Researcher: A glutamate on one of the target's helices sits against the nanobody's CDR2 loop, taking hydrogen bonds from its backbone. The target is a tetratricopeptide repeat-containing protein from Salinibacillus kushneri.

Target sequence: MYALSFLGTFCLSLGQLDESISNYSRVIKLAEETNMLDIKASSLMGKGKVLFKKELYNESLLLTQESYEIFLSIGSDDYHLLLHNIASIKMKIGDIRESLKFFNKCLEYYEKHDMYFNKASLQVMNYTKN

Starting nanobody: DVQLVESGGGLVHPGGSLRLSCAASGRTLSTLAMGWFRQAPGKDREFVAAIFWLAGITYYADSVQGRFTISRDNDKNSVYLQMNSLKPEDTAVYYCAASEDPERVEDPDEYDYWGRGTQVTVSS

Computed backbone of the complex, before any changes:
Amino acid sequence: MYALSFLGTFCLSLGQLDESISNYSRVIKLAEETNMLDIKASSLMGKGKVLFKKELYNESLLLTQESYEIFLSIGSDDYHLLLHNIASIKMKIGDIRESLKFFNKCLEYYEKHDMYFNKASLQVMNYTKN
Amino acid sequence: DVQLVESGGGLVHPGGSLRLSCAASGRTLSTLAMGWFRQAPGKDREFVAAIFWLAGITYYADSVQGRFTISRDNDKNSVYLQMNSLKPEDTAVYYCAASEDPERVEDPDEYDYWGRGTQVTVSS
């Protein structure tokens, strides 16, 4: 299972989008069969990123939101990784108000954890939208 | 916006069963969780059950665990509450609710949309 997750991420970094999707999909299936929610959520997030690069935004949103729901349900701090992704997808599909809502949630998270680089990027984006 | 309509309430004897339905209209991809809350006369609204819409993960109040089952039907934009082994203390108005971003699914303040409620009465 971890080897397939690695291959998914590796194929994405090489731009092999269809193979990356195939690897993530196999991990998702195995994680479901073994009830490993953290791995399922991470693989859904990875597959969502690949779908975003393929400009399949509605499909990307469904997987990305499912990942977010799982991380919230298991109390994982990794939910924050989805905030920027959801905001970016919603911007592409034209849901600007919801996109800003999630960018602000991401900013609040990084302010709490003092993540300087990401905070600066979000503040610039928020300013240009207003 | 999301509009929620509950149905299926009624009068049953103790030990009986009821199935509540909540139909959502206007639902978007923004809704992440749906839940059931109940309010007895003179009491605060209390959590009964919730389900994450895409993940299908469910939560139950301790008082209903094992007796009630929440489920969803994506095609009908509906959520259901199967209530078995009903007790007089289950008597309340039952409300369906939807949340766009629930951090705590048991907290009514986390829910953005509410139905009008349906009465459930468990009496001898």

Modeller: That is target Glu69. Numbering runs sequentially along each chain, without an antibody scheme. Every structure and binding effect here is computed, and none is measured. The starting nanobody is our first reference.

Researcher: Binder Ala55, in CDR2, makes a backbone hydrogen bond to Glu69. What does Ala55Gly do?

Modeller: It is predicted to bind far worse, with no reliable placement on the target. Glycine could make the same bond, but its flexibility may loosen the loop.

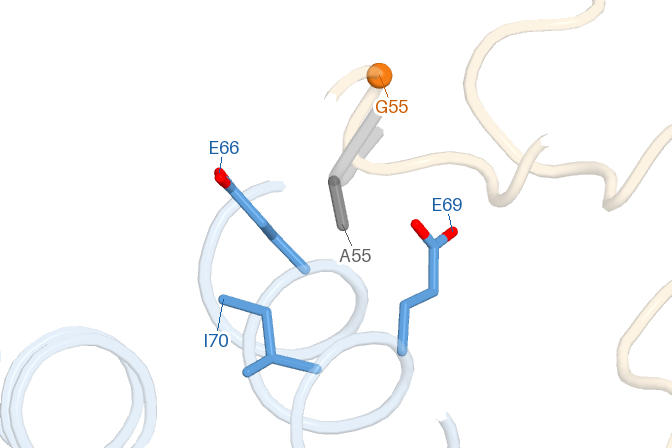
Ala55Gly overlaid on the reference pose near target Glu66, Glu69 and Ile70, with the old side chain gray, the new one orange and target residues blue. Dashes in these pictures mark polar contacts in a single prediction; some don't hold up in repeat predictions, and the text doesn't count them.

Researcher: Binder Phe52, also in CDR2, rests against target Glu69, Leu72 and Ser73. What about Phe52Trp?

Modeller: This variant is predicted to bind better and becomes the reference. Tryptophan keeps those partners, and binder Ile57 now reaches target Leu37. The larger ring probably covers the helix surface more fully.

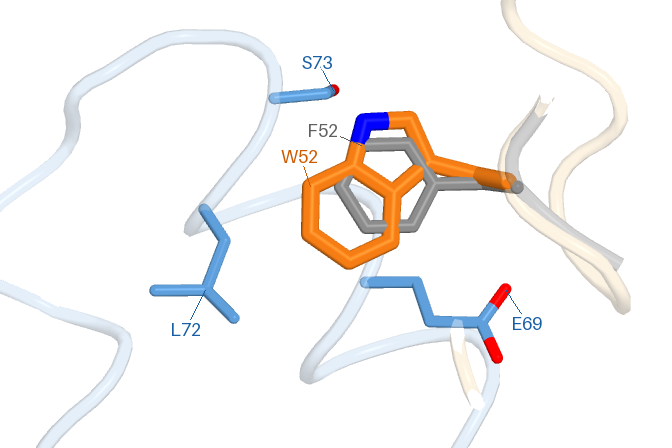
Phe52Trp with target Glu69, Leu72 and Ser73.

Researcher: And Trp52Arg, replacing the ring on that same patch?

Modeller: Predicted binding is far worse, and no dependable pose emerges. Arginine might pair with Glu69, but a flexible, charged chain seems a poor substitute for a broad ring beside Leu72.

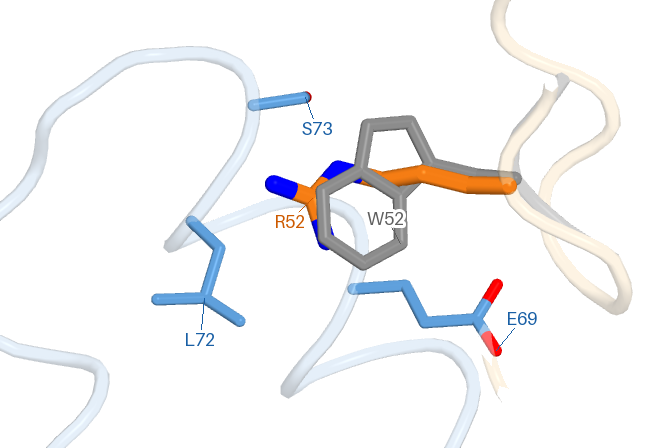
Trp52Arg with target Glu69, Leu72 and Ser73.

Researcher: What about Ser30Asn/Trp52Arg? Binder Ser30, in CDR1, only grazes target Lys90 and Glu98.

Modeller: The pair is predicted to bind worse. Asn30 hydrogen-bonds to Lys90 and contacts Glu98, which may soften the cost of arginine. Arg52 touches Glu69 and Leu72 but misses Ser73. The Ile57 contact with Leu37 also goes, as does binder Tyr59's hydrogen bond to Ser73.

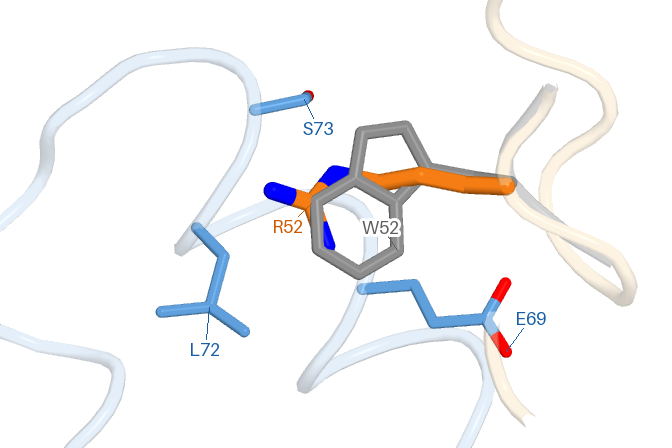
Trp52Arg, from the paired variant, with target Glu69, Leu72 and Ser73.

Researcher: In CDR3, binder Glu100 forms a salt bridge with target Lys101 but lies near the like-charged Glu98. How does Glu100Val fare?

Modeller: It is predicted to bind far worse and lacks a trustworthy pose. Valine removes repulsion and attraction together. A branched, nonpolar side chain may suit neither these charged surroundings nor the loop's shape.

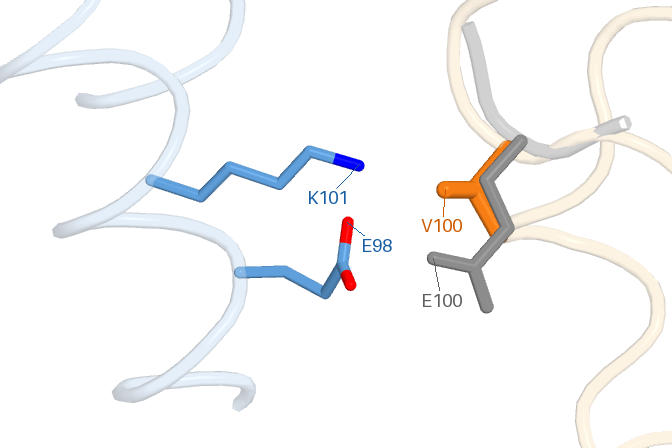
Glu100Val with target Glu98 and Lys101.

Researcher: In CDR1, binder Leu29 touches target Leu62 and hydrogen-bonds to Gln65 through its backbone, while binder Leu32 leans on target Tyr68. What does Leu29His/Leu32Lys do?

Modeller: Far worse binding is predicted. His29 has no lasting contact, and Lys32 moves to Gln65. In CDR3, Glu100 loses its salt bridge and binder Asp101 leaves Tyr68, although Asp101 and Glu103 gain bridges to target Lys101 and Lys105, respectively. Lost nonpolar packing is a plausible cause, but the edits cannot be separated.

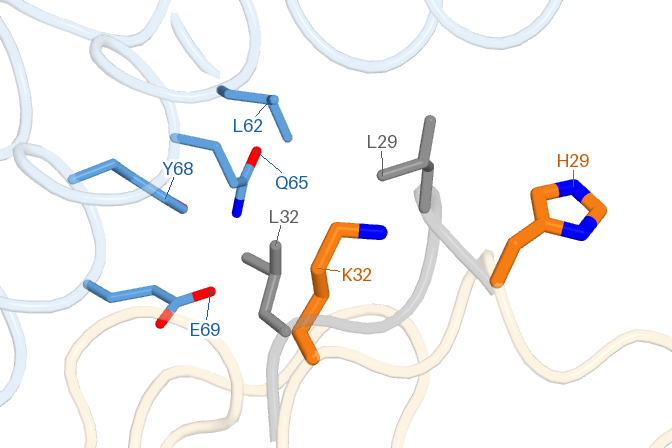
Leu29His/Leu32Lys with target Leu62, Gln65, Tyr68 and Glu69.

Researcher: Binder Asp101 hydrogen-bonds to Tyr68, forms a salt bridge with Lys105 and nestles against both. What about Asp101Leu?

Modeller: That variant is predicted to bind far worse. The pose shifts, Leu101 settles against target Lys101 and Phe102, and Ile57 loses Leu37. Leucine can make neither polar bond, so CDR3 probably loses an anchor.

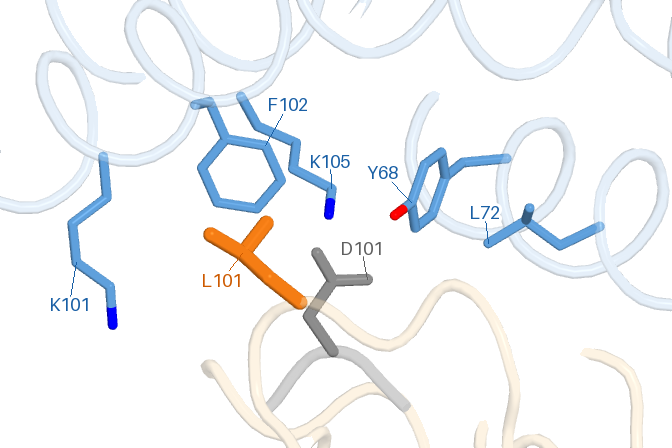
Asp101Leu with target Tyr68, Leu72, Lys101, Phe102 and Lys105.

Researcher: Binder Leu54 lies against target Leu62, Gln65, Glu66 and Glu69, with a backbone hydrogen bond to Glu69. How does Leu32Lys/Leu54Ile compare, given Leu32's contact with Tyr68?

Modeller: It is predicted to bind worse. Ile54 keeps leucine's contacts, while Lys32 turns to Gln65 and approaches the positive charge of target Lys90. Glu103 gains Leu72 and Lys105, but the Leu29–Gln65, Glu100–Lys101 and Asp101–Tyr68 bonds disappear. Lysine is the likelier cause, though that is an inference.

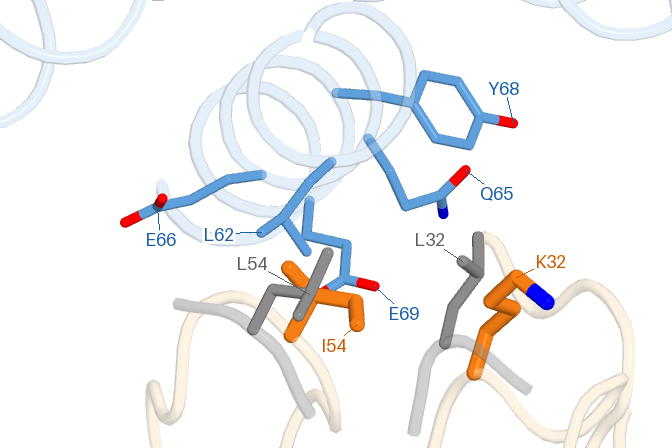
Leu32Lys/Leu54Ile with target Leu62, Gln65, Glu66, Tyr68 and Glu69.

Researcher: And Arg27Tyr/Leu32Lys? Binder Arg27, in CDR1, has no persistent target contact.

Modeller: Again, worse binding is predicted. Tyr27 finds no partner either. Lys32 touches both Gln65 and Tyr68, but Ile57 loses Leu37 and Asp101 stops packing against Tyr68. Every variant with Lys32 falls behind, suggesting a preference for a nonpolar residue, although this edit never appears alone.

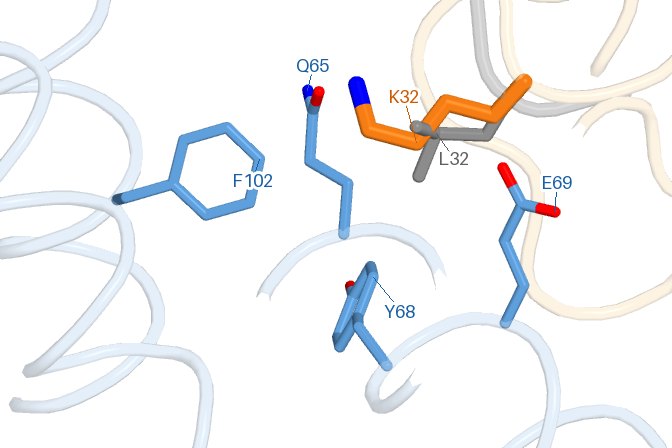
Leu32Lys with target Gln65, Tyr68, Glu69 and Phe102.

Researcher: What does Leu54Tyr do where leucine spans Leu62, Gln65, Glu66 and Glu69?

Modeller: It is predicted to bind worse. Tyrosine keeps those contacts and the backbone bond, while Leu29 gains target Leu61 and Ser30 bonds to Lys90. However, Trp52 loses Ser73 and Ile57 loses Leu37. The bulkier ring may tip the rest of CDR2 away.

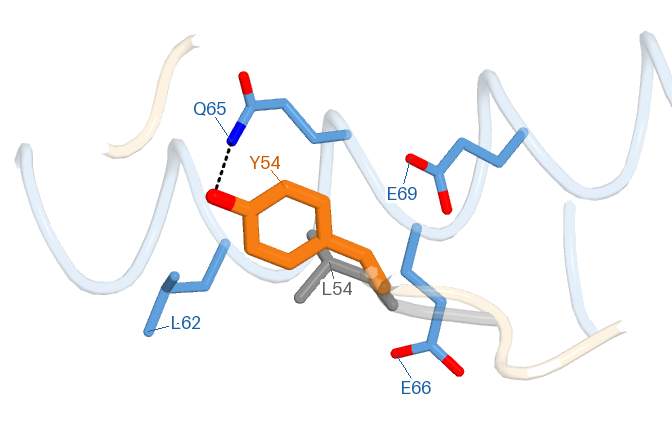
Leu54Tyr with target Leu62, Gln65, Glu66 and Glu69.

Researcher: What about Ala55Gly on the Trp52 reference, where alanine's backbone still bonds to Glu69?

Modeller: Here too the prediction is far worse binding, without a credible pose. Tryptophan apparently cannot make up for the missing methyl group.

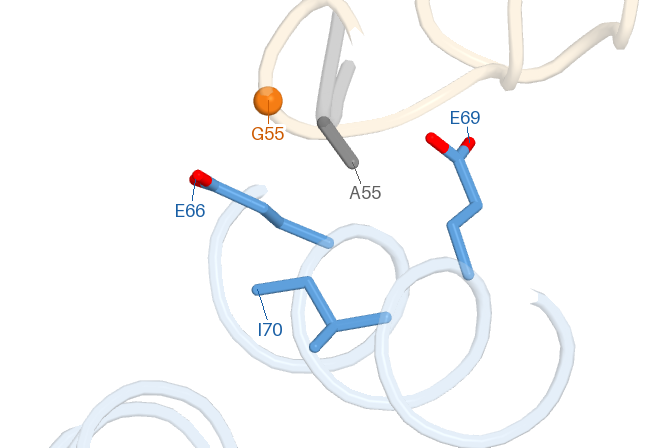
Ala55Gly overlaid on the Trp52 reference pose, with target Glu66, Glu69 and Ile70.

Researcher: Binder Tyr59, in CDR2, hydrogen-bonds to the backbone of Ser73, while Arg27 has no steady partner. How does Arg27Gln/Tyr59Trp fare?

Modeller: Predicted binding is worse. Neither new residue holds a target contact, and Leu29 loses its bond to Gln65. Tryptophan may fit this edge poorly, but either edit could be responsible.

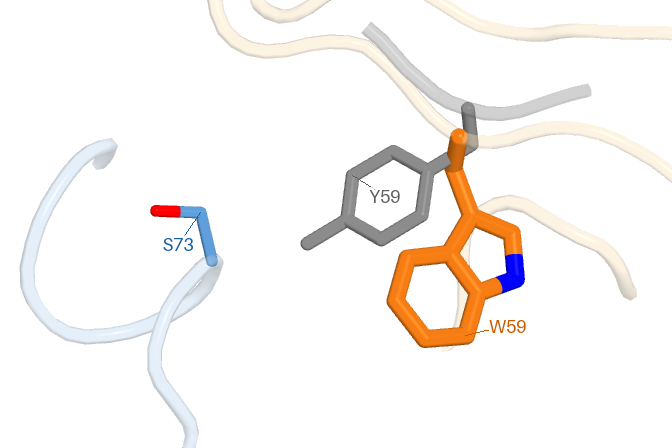
Tyr59Trp with target Ser73.

Researcher: Binder Pro102, in CDR3, just brushes Leu72. What about Pro102Arg?

Modeller: It is predicted to bind worse. Arg102 finds no stable partner. Asp101 leaves Tyr68 and moves its salt bridge from Lys105 to Lys101, holding Lys105 by a backbone bond, while Glu103 reaches Leu72. A long, positive side chain may unsettle this acidic loop facing target lysines.

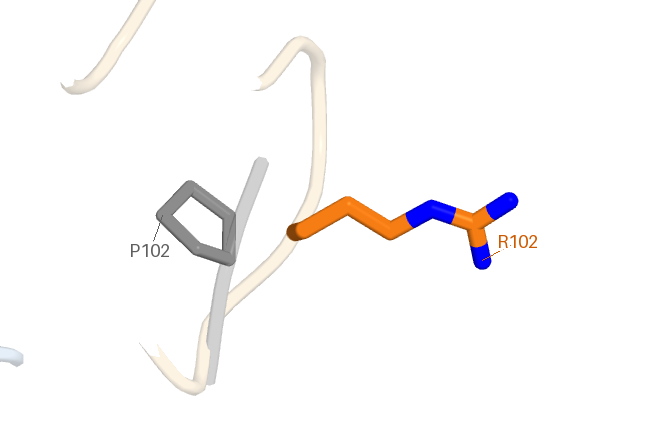
Pro102Arg, with no target residue near enough to draw.

Researcher: And Ala55Ile, at the position whose backbone bonds to Glu69?

Modeller: Far worse binding is predicted, with no convincing pose. Isoleucine may crowd the helix or strain the loop. Together with glycine, this suggests the position needs a small side chain that still restrains the backbone.

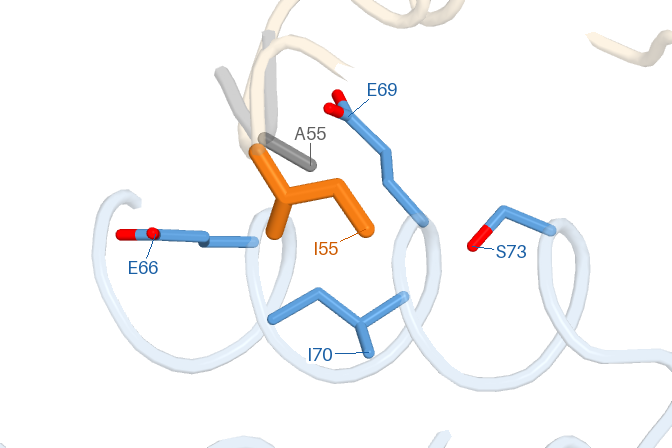
Ala55Ile overlaid on the reference pose, with target Glu66, Glu69, Ile70 and Ser73.

Researcher: Binder Ser99, in CDR3, makes no lasting target contact. What does Ser99Ala do?

Modeller: This one is predicted to bind better and becomes the reference, alongside Trp52. Ala99 has no steady contact either, so the interface offers no explanation. An effect on loop shape is possible.

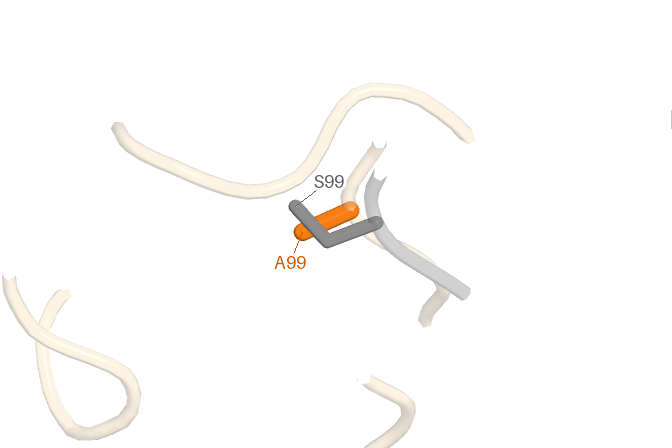
Ser99Ala, with no target residue near enough to draw.

Researcher: In this reference, Tyr59 touches Ser73 and bonds to its backbone, and Pro102 grazes Leu72. What about Tyr59Asn/Pro102Val?

Modeller: Better binding is predicted, and both edits are kept. Asn59 has no steady contact, and Val102 still only brushes Leu72. Leu32 gains Gln65, and binder Trp53 adds a backbone hydrogen bond to Glu69, while Glu100 loses its salt bridge and Asp101 leaves Tyr68. Closer seating of CDR2 may outweigh those losses, but neither edit can be credited alone.

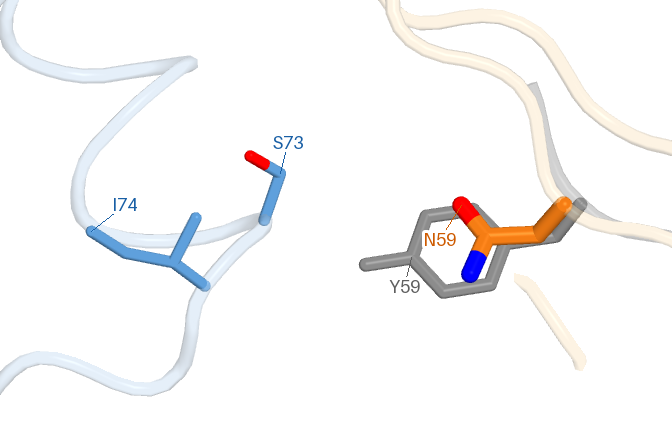
Tyr59Asn with target Ser73 and Ile74.

Researcher: Which design is best overall?

Modeller: The one carrying Phe52Trp/Tyr59Asn/Ser99Ala/Pro102Val. It is predicted to bind far better than the start, and its interface is modelled with confidence.

Final nanobody: DVQLVESGGGLVHPGGSLRLSCAASGRTLSTLAMGWFRQAPGKDREFVAAIWWLAGITNYADSVQGRFTISRDNDKNSVYLQMNSLKPEDTAVYYCAAAEDVERVEDPDEYDYWGRGTQVTVSS

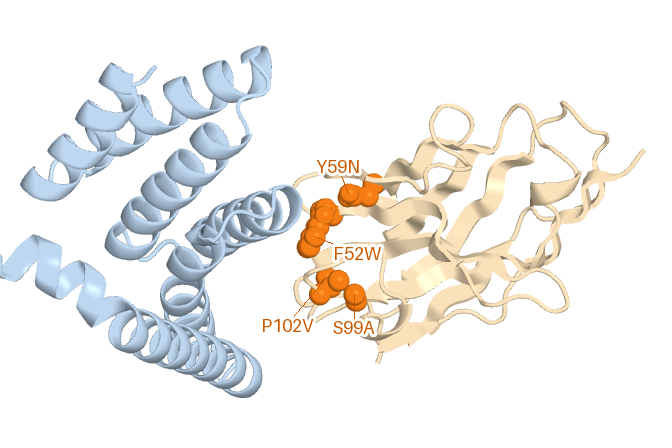
The final complex, with the target pale blue, the binder pale orange and side chains that differ from the start as orange spheres.

Researcher: What does this target want from a binder?

Modeller: The predictions favor a CDR2 that offers target Glu69 backbone hydrogen bonds from Trp53, Leu54 and Ala55. Around them, they favor tryptophan at 52 over Leu72 and Ser73, leucine at 54 and alanine at 55, with Ile57 against Leu37, Ile70 and Ser73. CDR1 contributes nonpolar packing, with Leu29 on Leu61 and Leu62 and Leu32 on Gln65 and Tyr68. In CDR3, they favor acidic Asp101 paired with Lys105, alanine at 99, and glutamate over valine at 100, even though its salt bridge is dispensable.

They disfavor arginine at binder positions 52 and 102, tyrosine at 54, glycine or isoleucine at 55, leucine at 101 and, less certainly, lysine at 32.